# Nanobody edits against a Catonella acetyltransferase

The target is a GNAT family acetyltransferase from Catonella: MRIETKRFIIRKMKESDAEALFAMFSDAETMRFIEPVFTFEKTKKFIKEAGLCEEPLVWALEEKKTGRVIGQIIFHKYDDKRYEIGWIINKAYWHLGIADEVTKALIDFANENNINGLIIECAGAQEITKHIAKKNGFNMISEGGLSIFEKFCN

The starting nanobody, numbered sequentially along its chain, is: QVQLQESGGGLVQAGGSLRLSCAASGSNFSSLQMDWDRQAPGKQRELVATIRPSGTTKYADSVKGRFTISRDNAKNTVYLQMNSLKPEDTAVYYCNALRVGSSVAMRYYWGQGTQVTVSS

Folding the sequences together gives this model.
Amino acid sequence: MRIETKRFIIRKMKESDAEALFAMFSDAETMRFIEPVFTFEKTKKFIKEAGLCEEPLVWALEEKKTGRVIGQIIFHKYDDKRYEIGWIINKAYWHLGIADEVTKALIDFANENNINGLIIECAGAQEITKHIAKKNGFNMISEGGLSIFEKFCN
Amino acid sequence: QVQLQESGGGLVQAGGSLRLSCAASGSNFSSLQMDWDRQAPGKQRELVATIRPSGTTKYADSVKGRFTISRDNAKNTVYLQMNSLKPEDTAVYYCNALRVGSSVAMRYYWGQGTQVTVSS
Repeated sequence: MRIETKRFIIRKMKESDAEALFAMFSDAETMRFIEPVFTFEKTKKFIKEAGLCEEPLVWALEEKKTGRVIGQIIFHKYDDKRYEIGWIINKAYWHLGIADEVTKALIDFANENNINGLIIECAGAQEITKHIAKKNGFNMISEGGLSIFEKFCN
Repeated sequence: QVQLQESGGGLVQAGGSLRLSCAASGSNFSSLQMDWDRQAPGKQRELVATIRPSGTTKYADSVKGRFTISRDNAKNTVYLQMNSLKPEDTAVYYCNALRVGSSVAMRYYWGQGTQVTVSS
């Protein structure tokens, strides 16, 4: 999978992405609603197991202008008909409309590839993620420990 | 949340077979990466087998050709079929899951483990 947006490329991860991703995964503010921060070794293991495999769960978000990896994109099967999408973005790049740009590109990709639906999951306190989901036509289908949002695609 | 319960461990003679099961409770089983790990006495935990949401599998070299991981999404269950067991396969076997989602993406869930003992 390779998806281009105005400013970014979503692509398969490489082993050389480890330092850029570690900078994100080792940051407590970035990981606040996700998991305890990762060590460099855990980051490398995660990239190998989830990102470098034949059917990745996660993808690199690369800035076209610099060639730098500035985020991770989640894109994998949720069930027989739907895919899960998401993002973790380097905090130096927050508040620049990147999550919205990426979400729109993933929706377009899903429509072009006959994917029936998309899922976004977040913790209940993640108000920015909920806002981006609603803005892009997702509807909340579950509330509880996780908020689950769904969008049907053509 | 995901809860995992392993079963099917026990004592078996070398050359024998066992099938481990891991029942998952909670929604979204089909989206989980499911792993079997093992830990022998005095050793570090090691990955034995992985199955992706897509059904793609991967094995540790020490078990290739002898062990098979599979999943039944209708029963929310992952299996490890262990054939041609050797004394070196003696360990506590752990089921674990990796949930990768939007803002709670990289959450690991672990079972309590089931003992497998292979005698000569």

Every structure and effect here comes from computed predictions of the interface, not from measurement.

## CDR3 and CDR1

What does R99A+S103Y in CDR3 do to the starting design, the initial reference?

Prediction: Computed affinity is about unchanged, so the reference stays. A99 gives up a salt bridge to target E121. Y103 loses serine's hydrogen bond to target T129 but spreads across E121, C122, A123 and L146. The added packing may offset the lost polar contacts.

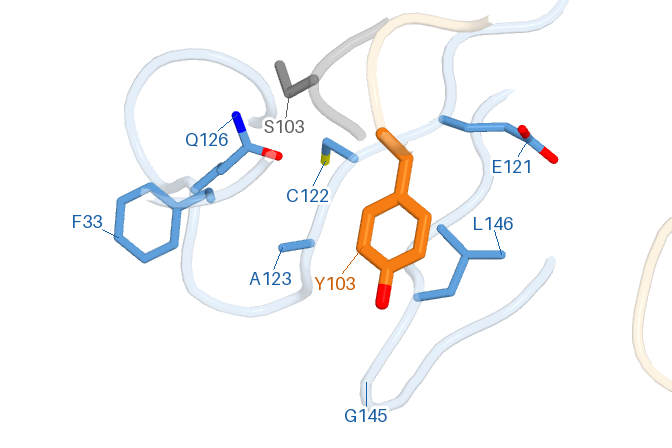
S103Y near target E121, C122 and L146, with the old side chain gray, the new one orange and target residues blue. Here and below, any dashes link polar atoms that lie close in one sampled model; the discussion ignores those that don't recur across predictions.

How does R99G+V100I in CDR3 fare?

Prediction: Predicted affinity falls sharply, and the model finds no reliable placement. In the reference, R99 pairs with target E121, while V100 rests against target L57 and I74 and hydrogen-bonds to H76 through its backbone. Since the previous design tolerated losing R99, glycine's flexibility or isoleucine's extra bulk may be responsible.

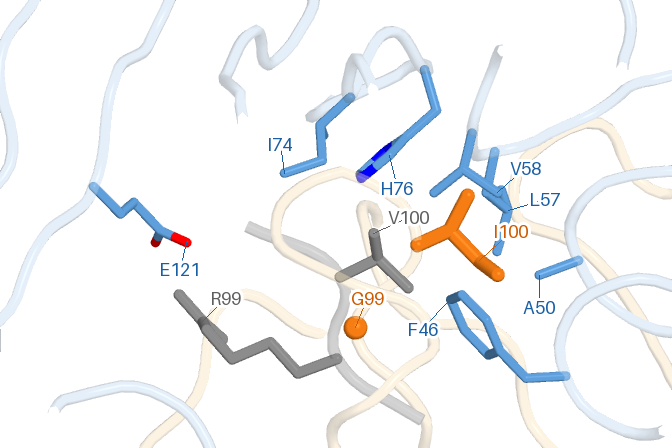
R99G+V100I overlaid on the reference pose, near target L57, I74, H76 and E121.

What about S30A+M106L, in CDR1 and CDR3?

Prediction: The pair is expected to reduce affinity, and its pose is uncertain. Alanine lacks the hydroxyl that binder S30 offers to the backbone of target Y78. M106 lies against target F25, F38 and F46, aromatic rings that a flexible methionine may fit better than a branched leucine.

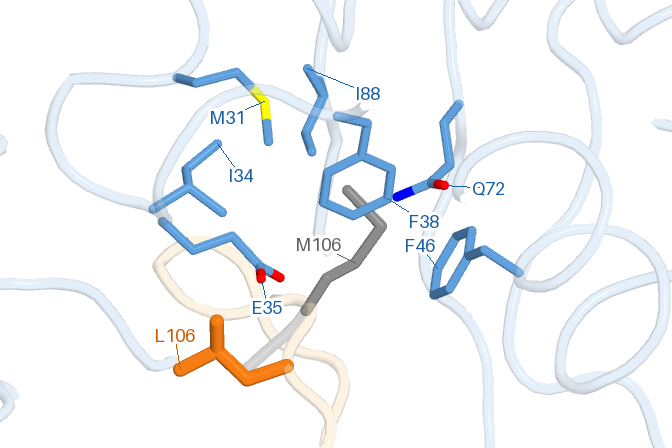
M106L near target I34, F38 and F46.

What follows from S103T+R107S in CDR3?

Prediction: This design is computed to be unfavorable, with no dependable pose. Serine cannot reproduce the salt bridge from binder R107 to target E35. Threonine keeps a hydroxyl at 103 but adds a branch where serine touches target C122. Either change could matter.

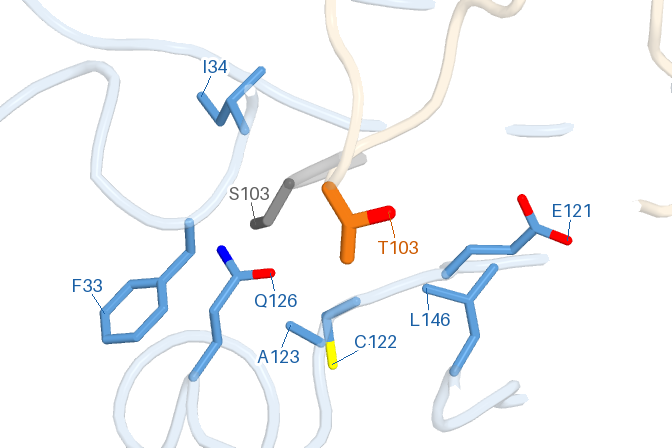
S103T near target E121, C122 and Q126.

And if the CDR3 edits are S102Y+S103T?

Prediction: Predicted affinity falls, and the placement is again unresolved. Binder S102 sits closely against the target's strands, hydrogen-bonding with E84 and the backbones of I85 and E121, so a tyrosine may not fit. S103T appears in both of these unfavorable designs but is never tested alone.

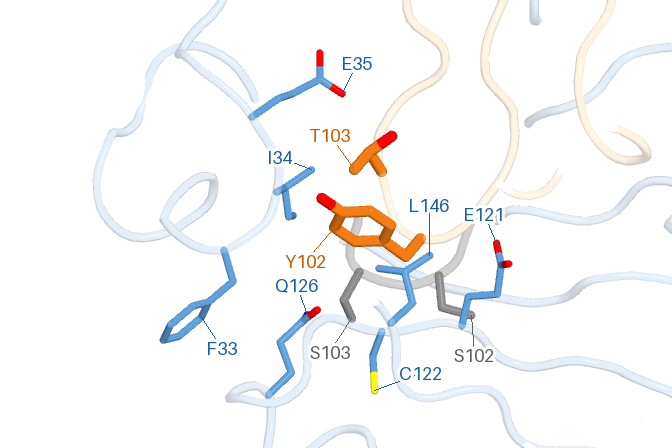
S102Y+S103T near target F33, E121 and C122.

## The CDR2 turn

How does the interface respond to S54N+T56N?

Prediction: These edits are expected to reduce affinity, and the model settles on no pose. Binder S54 and T56 both hydrogen-bond to E55 in a target loop. Asparagine can also donate hydrogen bonds, but its longer reach and different geometry may suit this arrangement less well.

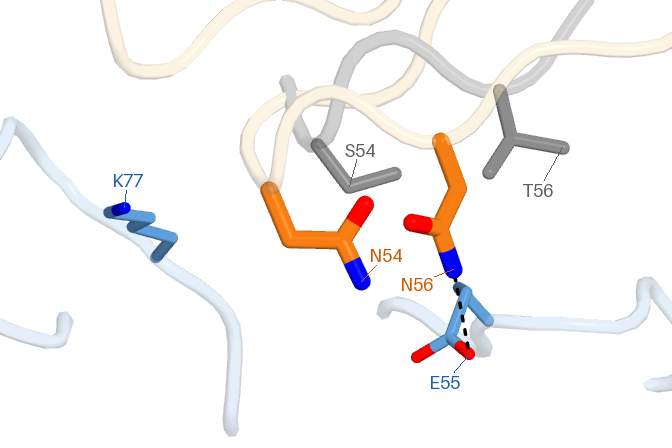
S54N+T56N near target E55 and K77.

## The flanks of CDR3 and CDR1

What is the effect of A105G+Y108H in CDR3?

Prediction: Predicted affinity rises, and this design becomes the reference. Y108 lay against target K42, whereas H108 hydrogen-bonds to E49 on the same helix. Position 105 only grazes the target before and after, but glycine may let the loop adjust: binder M106 gains a backbone hydrogen bond to target E35. Binder L98 also reaches target L57, while binder R52 loses its bond to the E49 backbone.

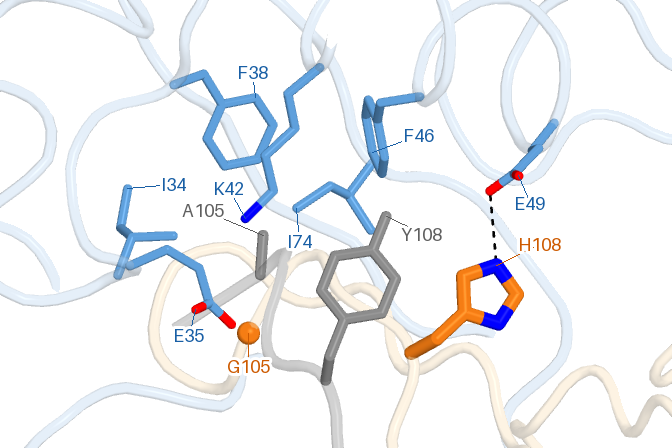
A105G+Y108H near target I34, E35, K42 and E49.

Where does S30L+G105K, in CDR1 and CDR3, lead?

Prediction: The combination is computed to be strongly unfavorable and yields no trustworthy pose. Leucine, like alanine earlier, removes the hydroxyl at binder position 30. G105 skims target I34 and E35, and although lysine could in principle pair with that glutamate, there may be no room for it.

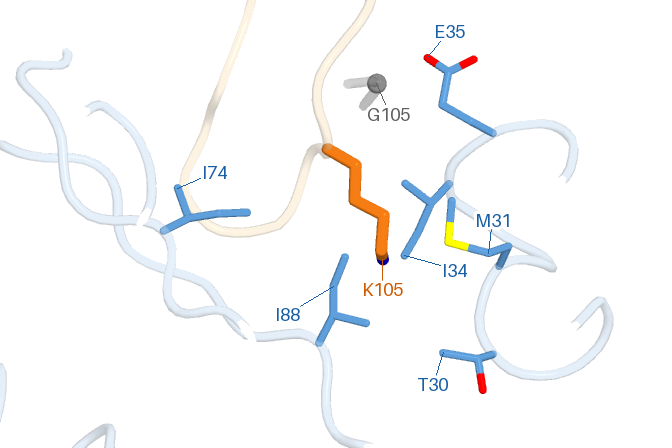
G105K overlaid on the reference pose, near target I34, E35 and I74.

What happens with N28P+L98V, also in CDR1 and CDR3?

Prediction: A large fall in affinity is expected, with the binder's position left in doubt. N28 touches target Y78 and hydrogen-bonds to its backbone, but proline has no donor and constrains the loop. Valine is shorter than L98 and may fall short of target L57.

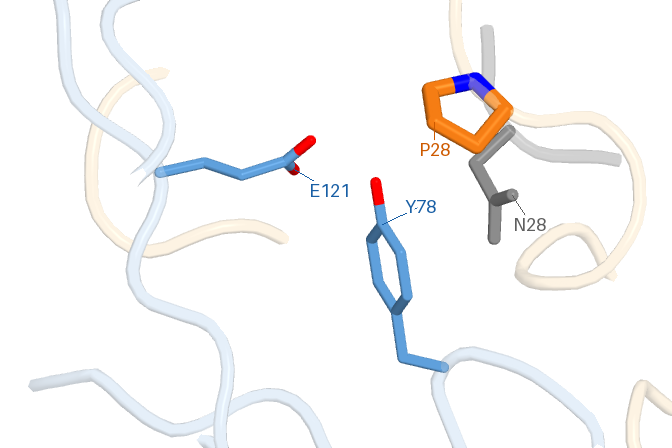
N28P near target Y78 and E121.

## Around CDR2

How does Q33V+P53L, in CDR1 and CDR2, compare?

Prediction: It is expected to enhance affinity and is carried forward as the reference. P53 touched target L57, and L53 keeps that contact while extending to H76 and K77. V33, like the glutamine before it, makes only light contact. Binder R99 gains a salt bridge to target E84. The wider packing plausibly outweighs the losses, which include a backbone hydrogen bond between binder S31 and target Y78.

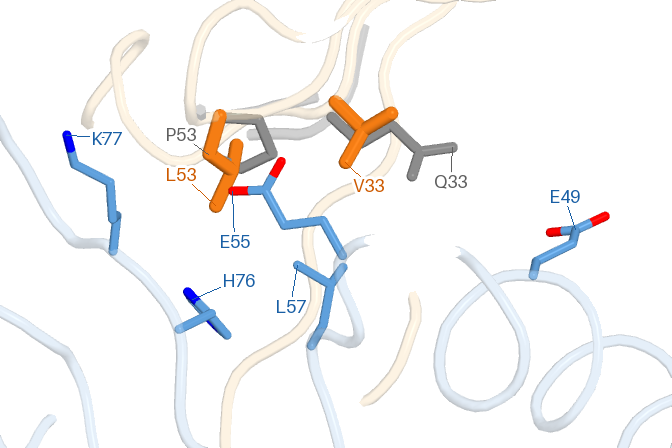
Q33V+P53L near target E49, L57, H76 and K77.

What does R52Y+S54R do in CDR2?

Prediction: The pair is computed to be favorable, making it the new reference. R52 touched target C53 and E55 and bonded to the E55 backbone. Y52 covers C53 through E55 and hydrogen-bonds to E54. R54 replaces serine's hydrogen bond with a salt bridge and a backbone bond to E55, and also touches target K77. Binder L53 and K58 gain contacts with the same acidic loop, which seems well matched by a ring beside a positive charge.

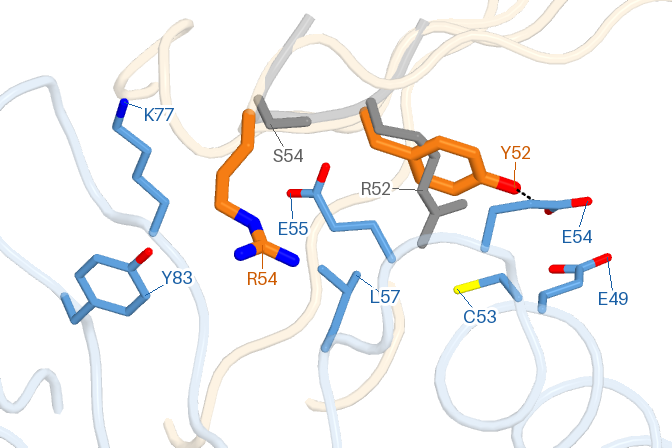
R52Y+S54R near target C53, E54, E55 and K77.

What about Y52P+T56V in the same loop?

Prediction: Predicted affinity drops steeply. Neither new residue keeps a steady contact. Proline gives up the tyrosine's packing and its bond to target E54, while valine resembles threonine in shape but cannot hydrogen-bond to E55. Binder L53 also loses its backbone bond to E55, and a new bond from binder R54 to target Y83 apparently does not compensate.

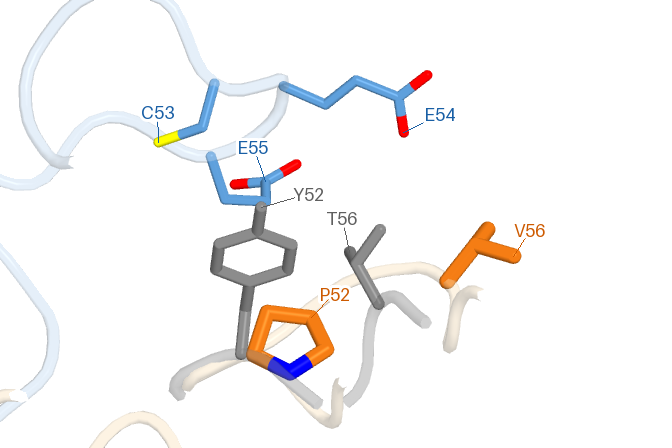
Y52P+T56V near target C53, E54 and E55.

## The CDR3 tip and CDR2

How does V104R+M106I in CDR3 turn out?

Prediction: It is expected to reduce affinity. R104, like valine, only brushes the target and forms no salt bridge with nearby E35. I106 retains the backbone bond to target E35 and the contact with F46 but loses K42, and binder S103 loses its bond to target E121. Together with M106L, this suggests that an unbranched side chain suits position 106.

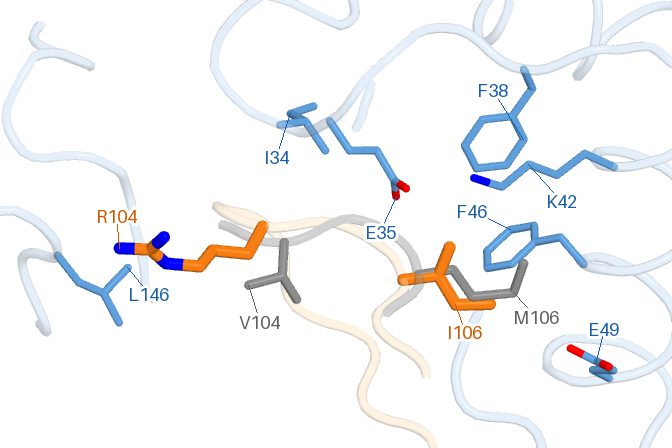
V104R+M106I near target E35, K42 and F46.

What comes of Y52T+R99N, in CDR2 and CDR3?

Prediction: This design is computed to be highly unfavorable, and no convincing pose emerges. Threonine is probably too short to cover target C53 through E55 as Y52 does. Neutral asparagine cannot replace the salt bridges that binder R99 now makes with both E84 and E121 of the target.

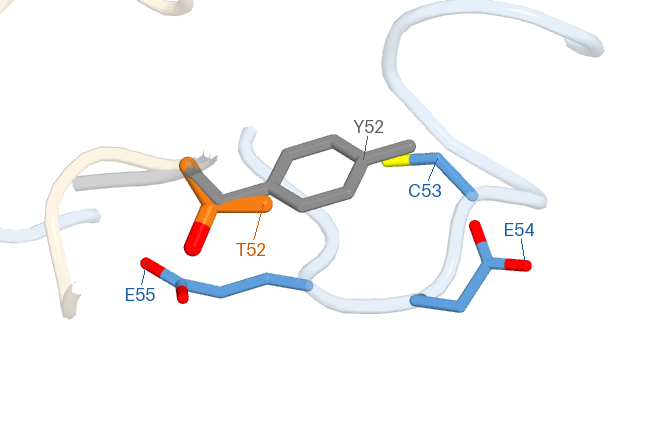
Y52T overlaid on the reference pose, near target C53, E54 and E55.

What is the effect of G101S+S103A in CDR3?

Prediction: Predicted affinity holds roughly level, and the reference is kept. S101 remains at the margin of target I74 and E84. A103 loses the hydrogen bond to target E121, as does binder S102, but still touches E121 and C122 and adds L146. As with S103Y, the serine hydroxyl appears dispensable.

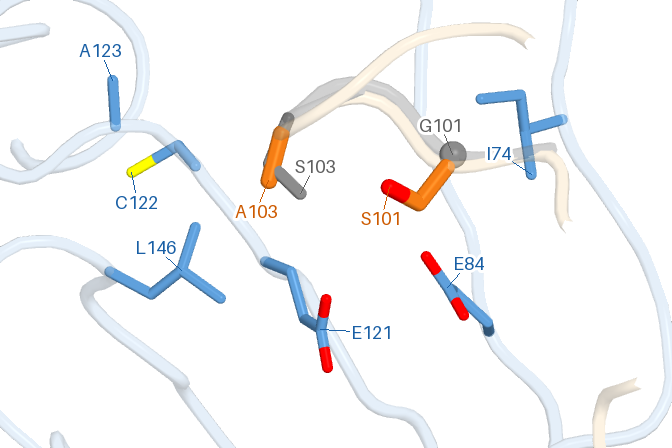
G101S+S103A near target E84, E121, C122 and L146.

## The whole interface

The best design carries A105G+Y108H, Q33V+P53L and R52Y+S54R. Its predicted affinity is far above that of the starting design, and its interface is modelled with confidence.

Its sequence is: QVQLQESGGGLVQAGGSLRLSCAASGSNFSSLVMDWDRQAPGKQRELVATIYLRGTTKYADSVKGRFTISRDNAKNTVYLQMNSLKPEDTAVYYCNALRVGSSVGMRHYWGQGTQVTVSS

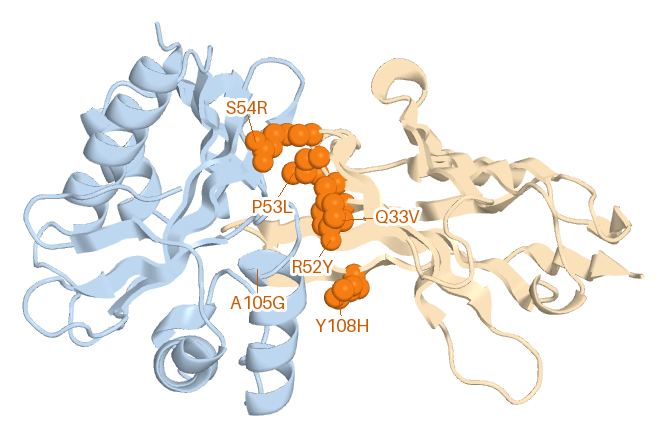
The final complex, with the target pale blue, the binder pale orange and side chains that differ from the start as orange spheres.

All edits came in pairs, so preferences at single positions are inferences. At the target's C53–L57 loop, the predictions favor an aromatic hydrogen-bond donor at binder position 52, a larger aliphatic residue at 53, a positive charge at 54 and a hydroxyl at 56. Binder K58 adds a salt bridge to target E54.

In CDR3, they favor valine at 100 against target F46 and L57, a small polar residue at 102, glycine at 105, methionine at 106 against target K42 and F46, and histidine at 108 toward target E49. Arginine at 99 complements target E84 and E121, though one early design does as well without it. In CDR1, the small polar N28 and S30 appear to suit target Y78 and D79.

The predictions argue against proline at binder positions 28 and 52, shortening 52, bulk at 102 or 105, branching at 106, and removing the hydroxyl at 30 or 56. Position 103 tolerates alanine or tyrosine, although both designs with threonine there are computed to be unfavorable.